The target is an acyl carrier protein from Bacillota: MVLNKVIYLLAEILGVDNEDINEKTEFTEEYGISSIDVAKLIIAVEEEFNIVIHDDKAAFFRSVGDMVDYIRDYYI

The starting binder is a nanobody, numbered sequentially along its chain: DVQLQASGGGSVQAGGSLRLSCVASQNILSIAVMGWYRQVPGSQRERVALIDFDDISYAGSVEGRFTISRDNAKNSIYLQMNNLKPEDSAVYYCRAIYWGSYWGQGTQVTVSS

A model of the two together, with the target as the first chain:
Amino acid sequence: MVLNKVIYLLAEILGVDNEDINEKTEFTEEYGISSIDVAKLIIAVEEEFNIVIHDDKAAFFRSVGDMVDYIRDYYI
Amino acid sequence: DVQLQASGGGSVQAGGSLRLSCVASQNILSIAVMGWYRQVPGSQRERVALIDFDDISYAGSVEGRFTISRDNAKNSIYLQMNNLKPEDSAVYYCRAIYWGSYWGQGTQVTVSS
């Protein structure tokens, strides 16, 4: 549920199919993902789950899976 | 590492105005989403305004009264707050989202009846 929703949001931002994204997808330019794409994803995720990410020292996500794990810790 | 310094808070009467400023330690305004959030004790921080290149958005409760802007040459964003109401009283935080999330220190805004 969390994973599928994060995949959907990222796919909409990037303009790709959901099948092109999985939990191992990394937030790097090598994967075609810019800093702005990640920023838009963070905002979209916060709206979807009604949270605000405020942990400044642990707020870097390396992958979709890392972000999903963080959301589960806050939301579930 | 991005550091943000917010200023411009204070006390005003209802109907008054304040202007908040936030200076970033690096030239990231053109490549980051920037914004203002506020927090009342006992609640989570709530979005007030975001600026993303050409797109600006506001919380419904402040639309028409608050204006976010940026000055890339000064690495700064601003929040002009007009027609302030007691319910606008909060600690205001600036935020930069650039690969991750960075928060400034809060600045207190207090609006008296």

Nothing here was measured, and every structure and outcome comes from a model that predicts structures.

## Round 1

What do A32->Y in the binder's CDR1 and W99->L in its CDR3 do together?

They are predicted to be strongly deleterious. W99 lies across target F27, T28, E29, S34, S35 and V38. The smaller leucine keeps only V38, though it gains a backbone hydrogen bond with target F61, and Y32 finds no lasting partner. Losing the broad indole ring is a plausible cause, but the replacements are not separated.

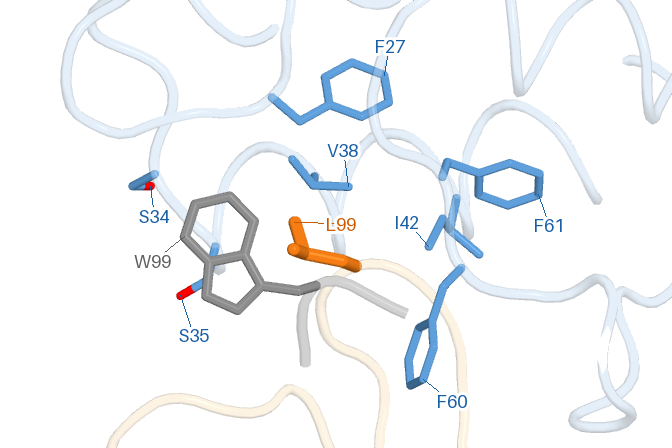
W99->L near target F27, V38 and F61, with the old side chain gray, the new one orange and target residues blue. Each close-up shows one of several predicted models, with close polar atoms joined by dashes; the discussion ignores those that don't recur across predictions.

## Round 2

How does CDR3 take G100->F with S101->D?

The variant is predicted to bind far more weakly. G100 and S101 only graze the target, around A59, and with both replaced the model cannot place the binder reliably. Added bulk or a negative charge near target D56 could be responsible.

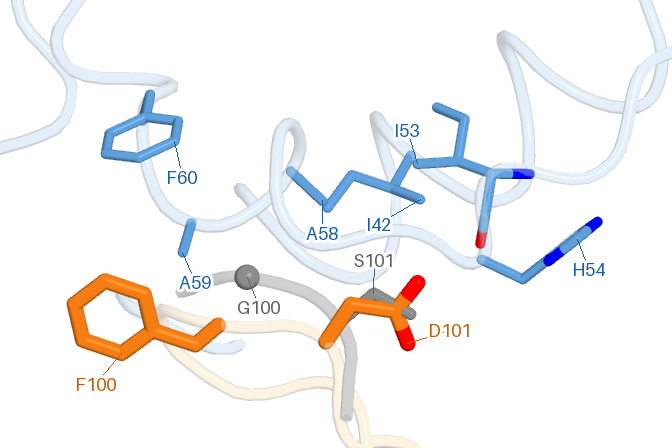
G100->F and S101->D beside target I53, A59 and F60.

## Round 3

Does Y98->F in CDR3 make a difference?

It is predicted to be neutral. Tyrosine rests against target S35, while phenylalanine just brushes S35 and A39. The hydroxyl seems to contribute little, and the baseline keeps Y98.

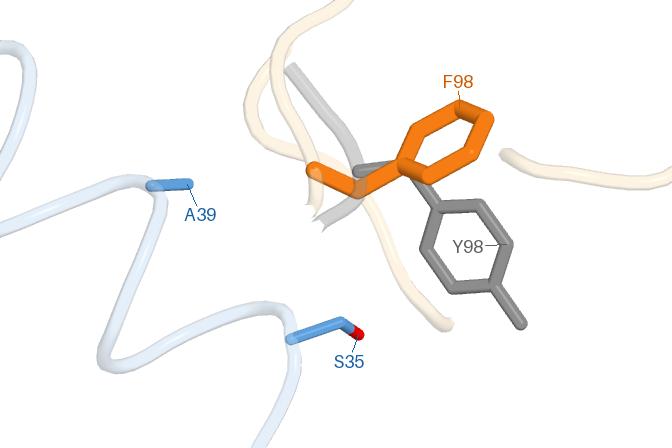
Y98->F next to target S35 and A39.

## Round 4

What happens when F53->L in CDR2 accompanies G100->F?

The pair is predicted to be neutral and is not adopted. F100 settles against target F60, but L53 gives up the contact with target I36, and binder V33 loses target I43. Gains and losses may cancel. Position 100 can evidently hold a ring, which casts suspicion on the aspartate in round 2.

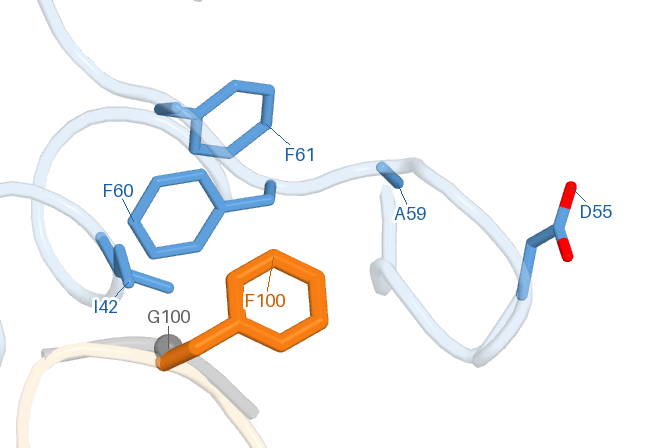
G100->F with target I42, A59 and F60.

## Round 5

How do R95->V and Y102->I, both in CDR3, fare?

Binding is predicted to be weaker. R95 forms a salt bridge with target E46 and a hydrogen bond to the backbone of target I53, and valine's side chain can make neither. I102 loses the tyrosine's contact with target F60, and the binder docks differently, so either loss may matter.

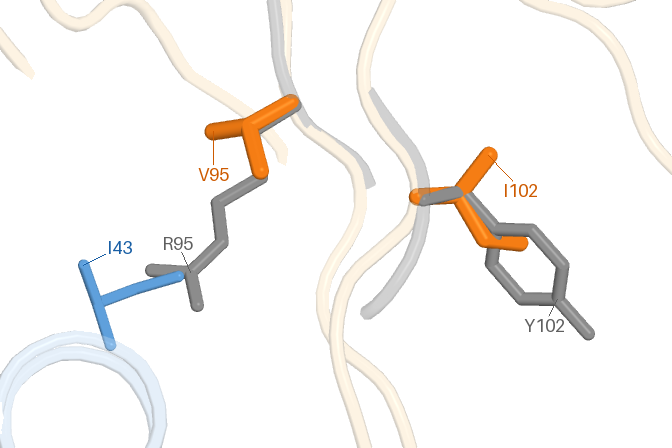
R95->V and Y102->I near target I43, with the old binder laid onto the new pose.

## Round 6

What comes of combining G100->F with S101->Y?

The predicted effect is strongly deleterious. F100 leans on target A58, while Y101 meets target I53 and hydrogen-bonds to the backbone of D55. These new contacts do not explain the decline. Since F100 is tolerated in round 4, the large residue at 101 is the likelier problem.

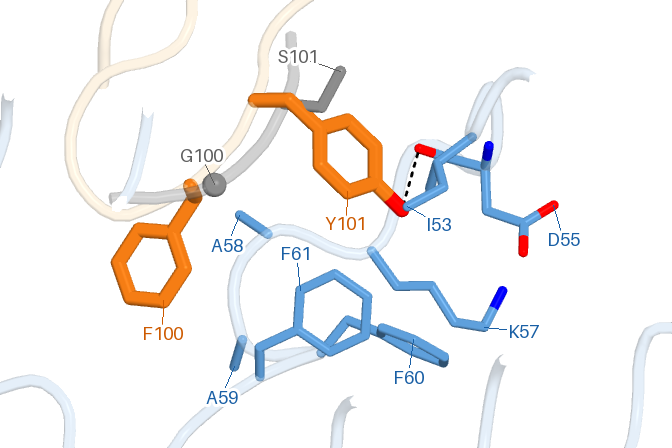
G100->F and S101->Y among target I53, D55 and A58.

## Round 7

Where do R95->G and Y102->V take the design?

It is predicted to bind much more weakly. No dependable complex emerges. Glycine removes the side chain that reaches target E46 and I53, and valine removes the ring beside target F60. As in round 5, the two effects are entangled.

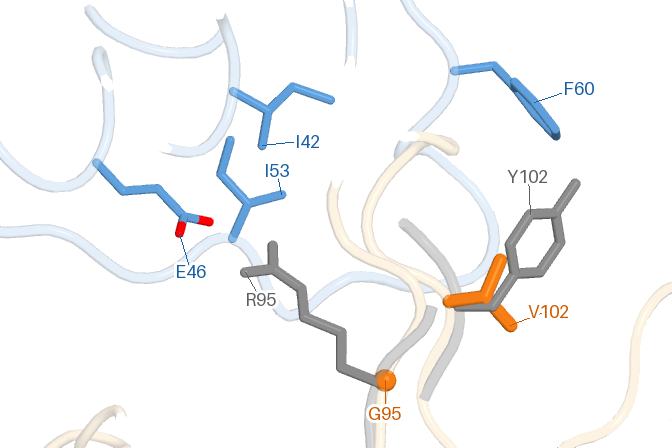
R95->G and Y102->V on the earlier design's pose, with target E46, I53 and F60.

## Round 8

What about S101->R together with Y102->W?

These replacements are predicted to be highly deleterious. The binder's placement becomes uncertain. Arginine might seem a good partner for nearby target D56, but both side chains grow and may crowd the stretch from target I53 to F60.

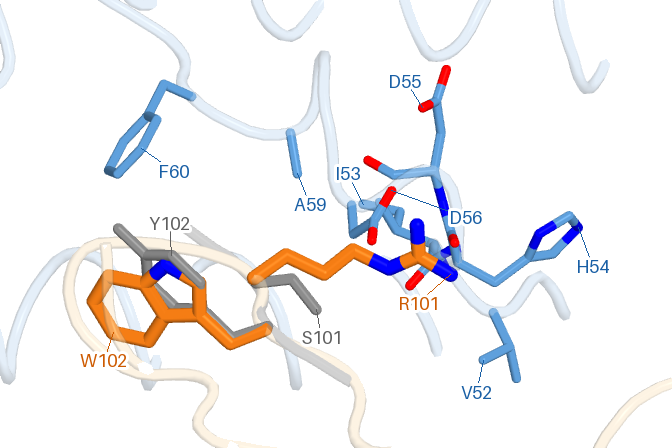
S101->R and Y102->W on the earlier design's pose, by target I53, D56 and F60.

## Round 9

What is the effect of F53->A with R95->K?

Much weaker binding is predicted. Lysine preserves the salt bridge to target E46, which also gains a hydrogen bond from binder Y37, but the bond to the target I53 backbone disappears. A53 no longer reaches target I36, a loss tolerated in round 4. This suggests that charge alone is insufficient at 95, where arginine's branched tip can serve both partners.

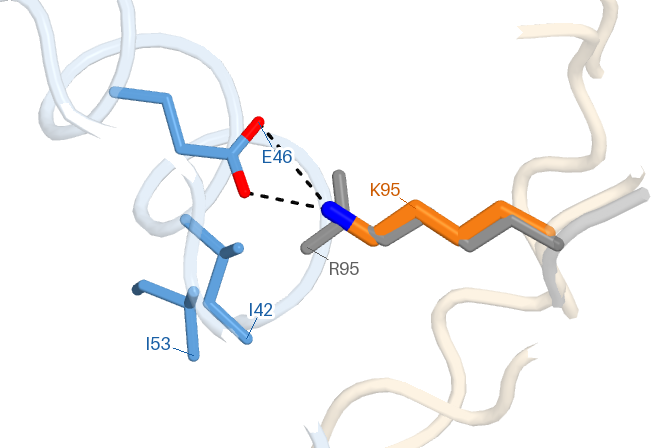
R95->K facing target I42, E46 and I53.

## Round 10

What does R95->L do alone?

It is predicted to be strongly deleterious. The model finds no convincing way to dock the variant. Leucine offers nothing polar to target E46 or the I53 backbone, and with no second replacement, the loss belongs to position 95.

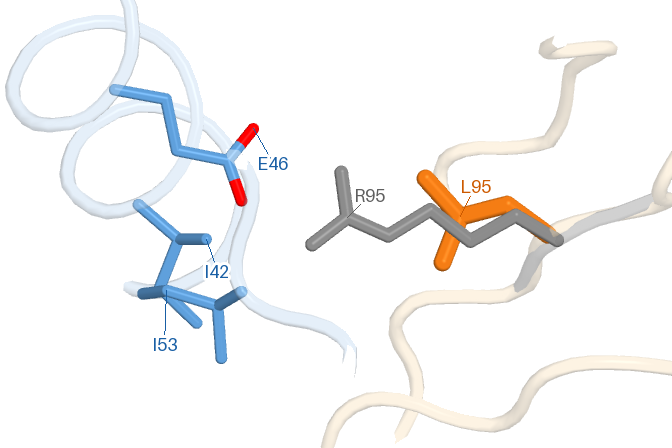
R95->L on the earlier design's pose, near target E46 and I53.

## Round 11

How does I31->L in CDR1 turn out?

It is predicted to be beneficial and becomes the baseline. Position 31 hydrogen-bonds to target S35 through its backbone, before and after. Meanwhile, target I43 exchanges its contact with binder V33 for one with binder R47. The binder may settle a little differently, but the contacts give no clear reason for the gain.

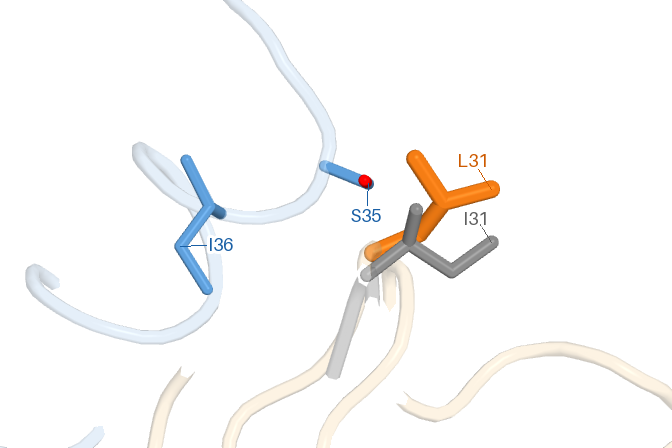
I31->L alongside target S35 and I36.

## Round 12

How does the new baseline respond to V33->R in CDR1 and R95->N?

The variant is predicted to bind far more weakly. Its position on the target is unresolved. A long, charged arginine seems ill-suited to V33's spot against target A39, and asparagine is short and uncharged where R95 reaches target E46. The latter could suffice.

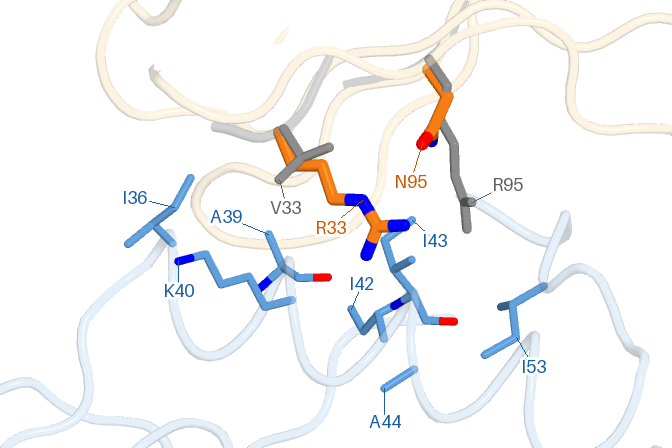
V33->R and R95->N on the earlier design's pose, with target A39, I43 and I53.

## Round 13

What if R95->N is paired with Y98->V?

This is predicted to be severely deleterious. Again no trustworthy complex forms. Valine removes the ring at target S35, but the replacement shared with round 12 is N95, suggesting that a small polar group cannot stand in for arginine.

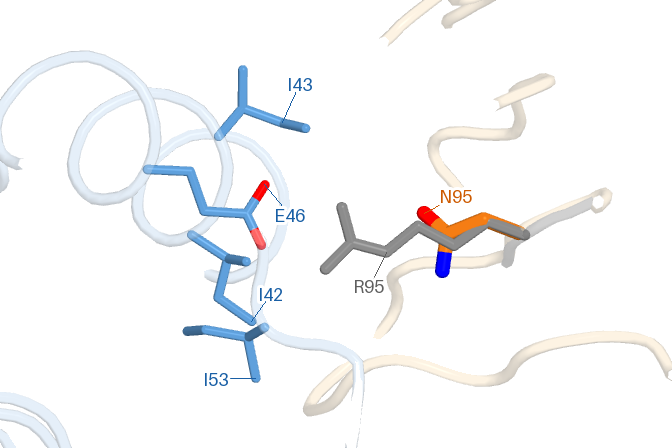
R95->N on the earlier design's pose, beside target E46 and I53.

## Round 14

What follows from L31->K and W99->D?

Predicted binding is much weaker. The model cannot settle on a placement. Lysine could in principle keep the backbone bond to target S35, so the likelier cause is aspartate, which puts a small acid where tryptophan covers target F27 and V38, close to the acidic E29.

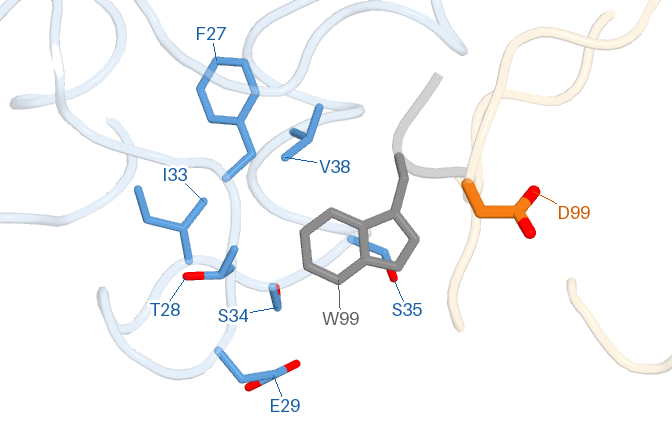
W99->D near target F27, E29 and V38.

## Round 15

How do D52->S in CDR2 and I97->L in CDR3 perform?

The design is predicted to bind more tightly, and both replacements join the baseline. Leucine covers the same nonpolar patch as isoleucine: target A39, I42 and I43. S52 drops the aspartate's faint contact with target I36 and K40, while binder framework residue Q44 gains hydrogen bonds to the backbone of target N50 and V52. A subtle shift in fit may explain the gain, but neither replacement can be credited alone.

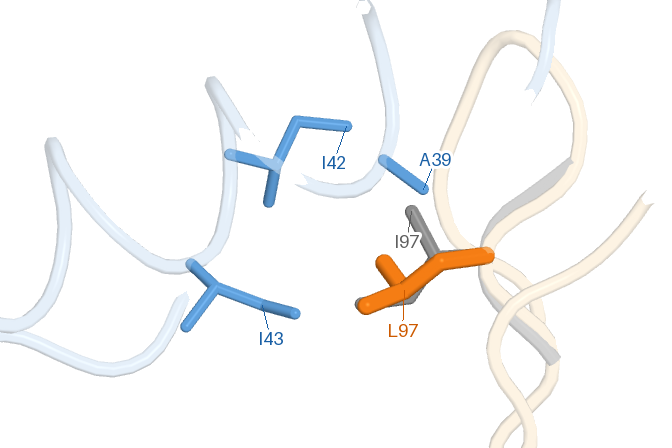
I97->L against target A39, I42 and I43.

## Round 16

What happens with F53->D and Y102->I?

Together they are predicted to be beneficial, and both are carried forward. D53 lets go of target I36. Y102 by now only skims target A59 and F60, whereas isoleucine sits against A59. Nearby, binder W99 gains a backbone hydrogen bond with target F61, and binder S101 bonds to the backbone of target I53 and A58. The smaller residue may let CDR3 lie closer, though its effect is not isolated. Its presence here also points to R95->V as the trouble in round 5.

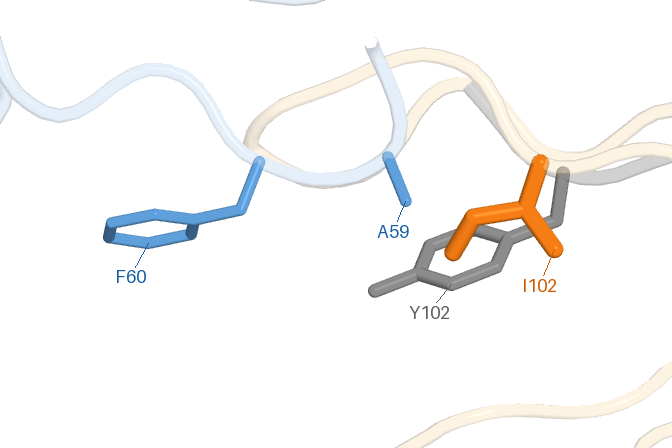
Y102->I next to target A59 and F60.

## Round 17

How do R95->L and S101->A affect this baseline?

They are predicted to be strongly deleterious. No reliable docking remains. The side chains at 95 and 101 both lose their ability to hydrogen-bond to the target I53 backbone. R95->L is damaging alone in round 10, so alanine's share is unknown.

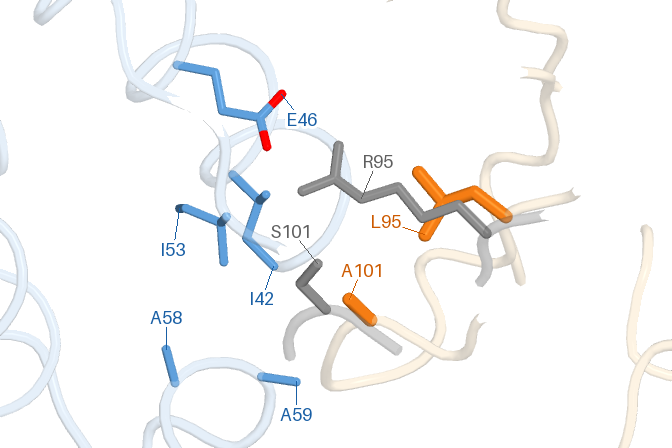
R95->L and S101->A with target E46, I53 and A58.

## Round 18

What do W99->S and S101->I do as a pair?

The nanobody is predicted to bind much more weakly. The modelled complex is no longer credible. Serine cannot span tryptophan's patch, which now includes target F60, and isoleucine puts a branched hydrocarbon where S101 hydrogen-bonds to target I53.

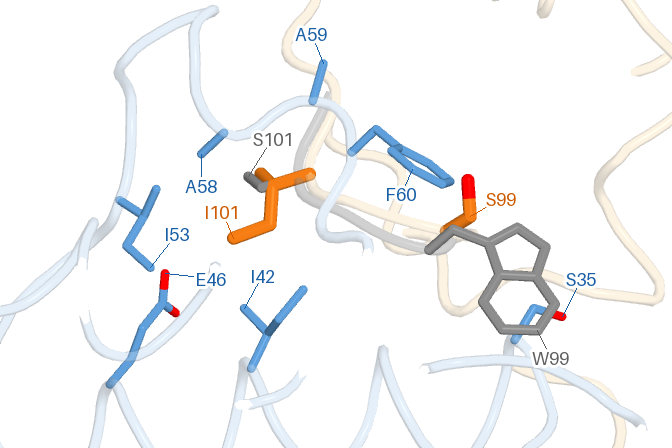
W99->S and S101->I on the earlier design's pose, near target S35, I53 and F60.

## Round 19

And what of W99->S by itself?

It is predicted to be highly deleterious. The binder again lacks a well-defined placement. Serine could still offer its backbone to target F61, so the missing ring is the likely reason, and this replacement is enough to account for round 18.

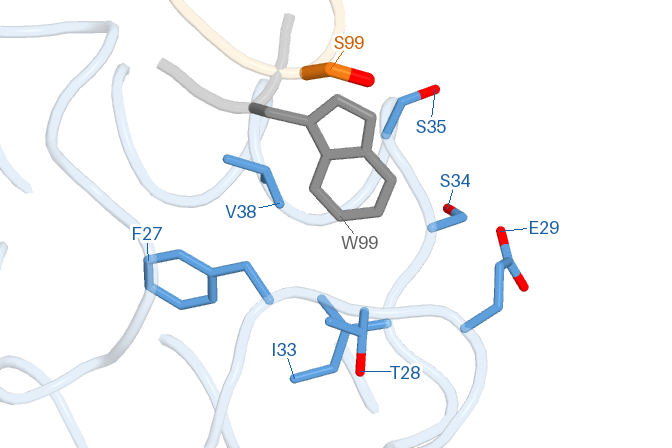
W99->S among target F27, S35 and V38.

## The final design

The best design is the baseline from round 16, carrying I31->L, D52->S, F53->D, I97->L and Y102->I. It is predicted to bind far more tightly than the start, with a confidently modelled interface.

Its sequence is: DVQLQASGGGSVQAGGSLRLSCVASQNILSLAVMGWYRQVPGSQRERVALISDDDISYAGSVEGRFTISRDNAKNSIYLQMNNLKPEDSAVYYCRALYWGSIWGQGTQVTVSS

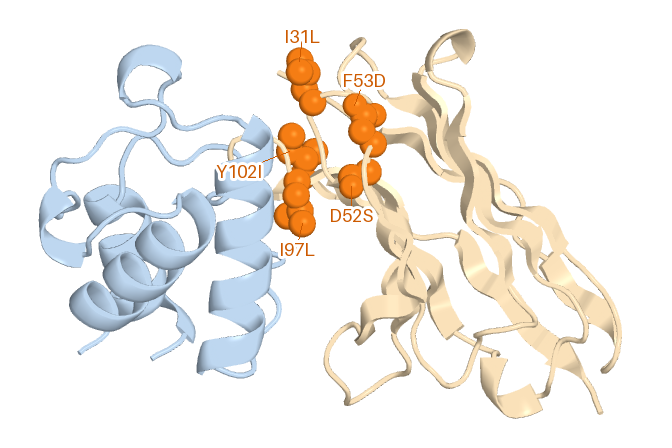
The final complex, with the target pale blue, the binder pale orange and side chains that differ from the start as orange spheres.

## What this target wants

The predictions favor two CDR3 anchors, each supported by a single replacement: arginine at 95, reaching target E46 and the I53 backbone, and tryptophan at 99, spread over the target surface around F27, V38 and F60. They also favor an aliphatic residue at 97 for target A39, I42 and I43, and leucine at 31. Small, polar serine at 101 and isoleucine at 102 appear to suit the target loop from I53 to F61, although the evidence comes from paired replacements.

The binder's framework completes the modelled interface, with Y37, Q44, R45 and W103 along target N50 to H54, and R47 paired with target E47. There is more freedom elsewhere in the binder: tyrosine and phenylalanine serve about equally at 98, and the ring at 53 appears dispensable.

The predictions argue against replacing R95, even with lysine, against shrinking W99, and, less directly, against bulky or charged side chains at 101.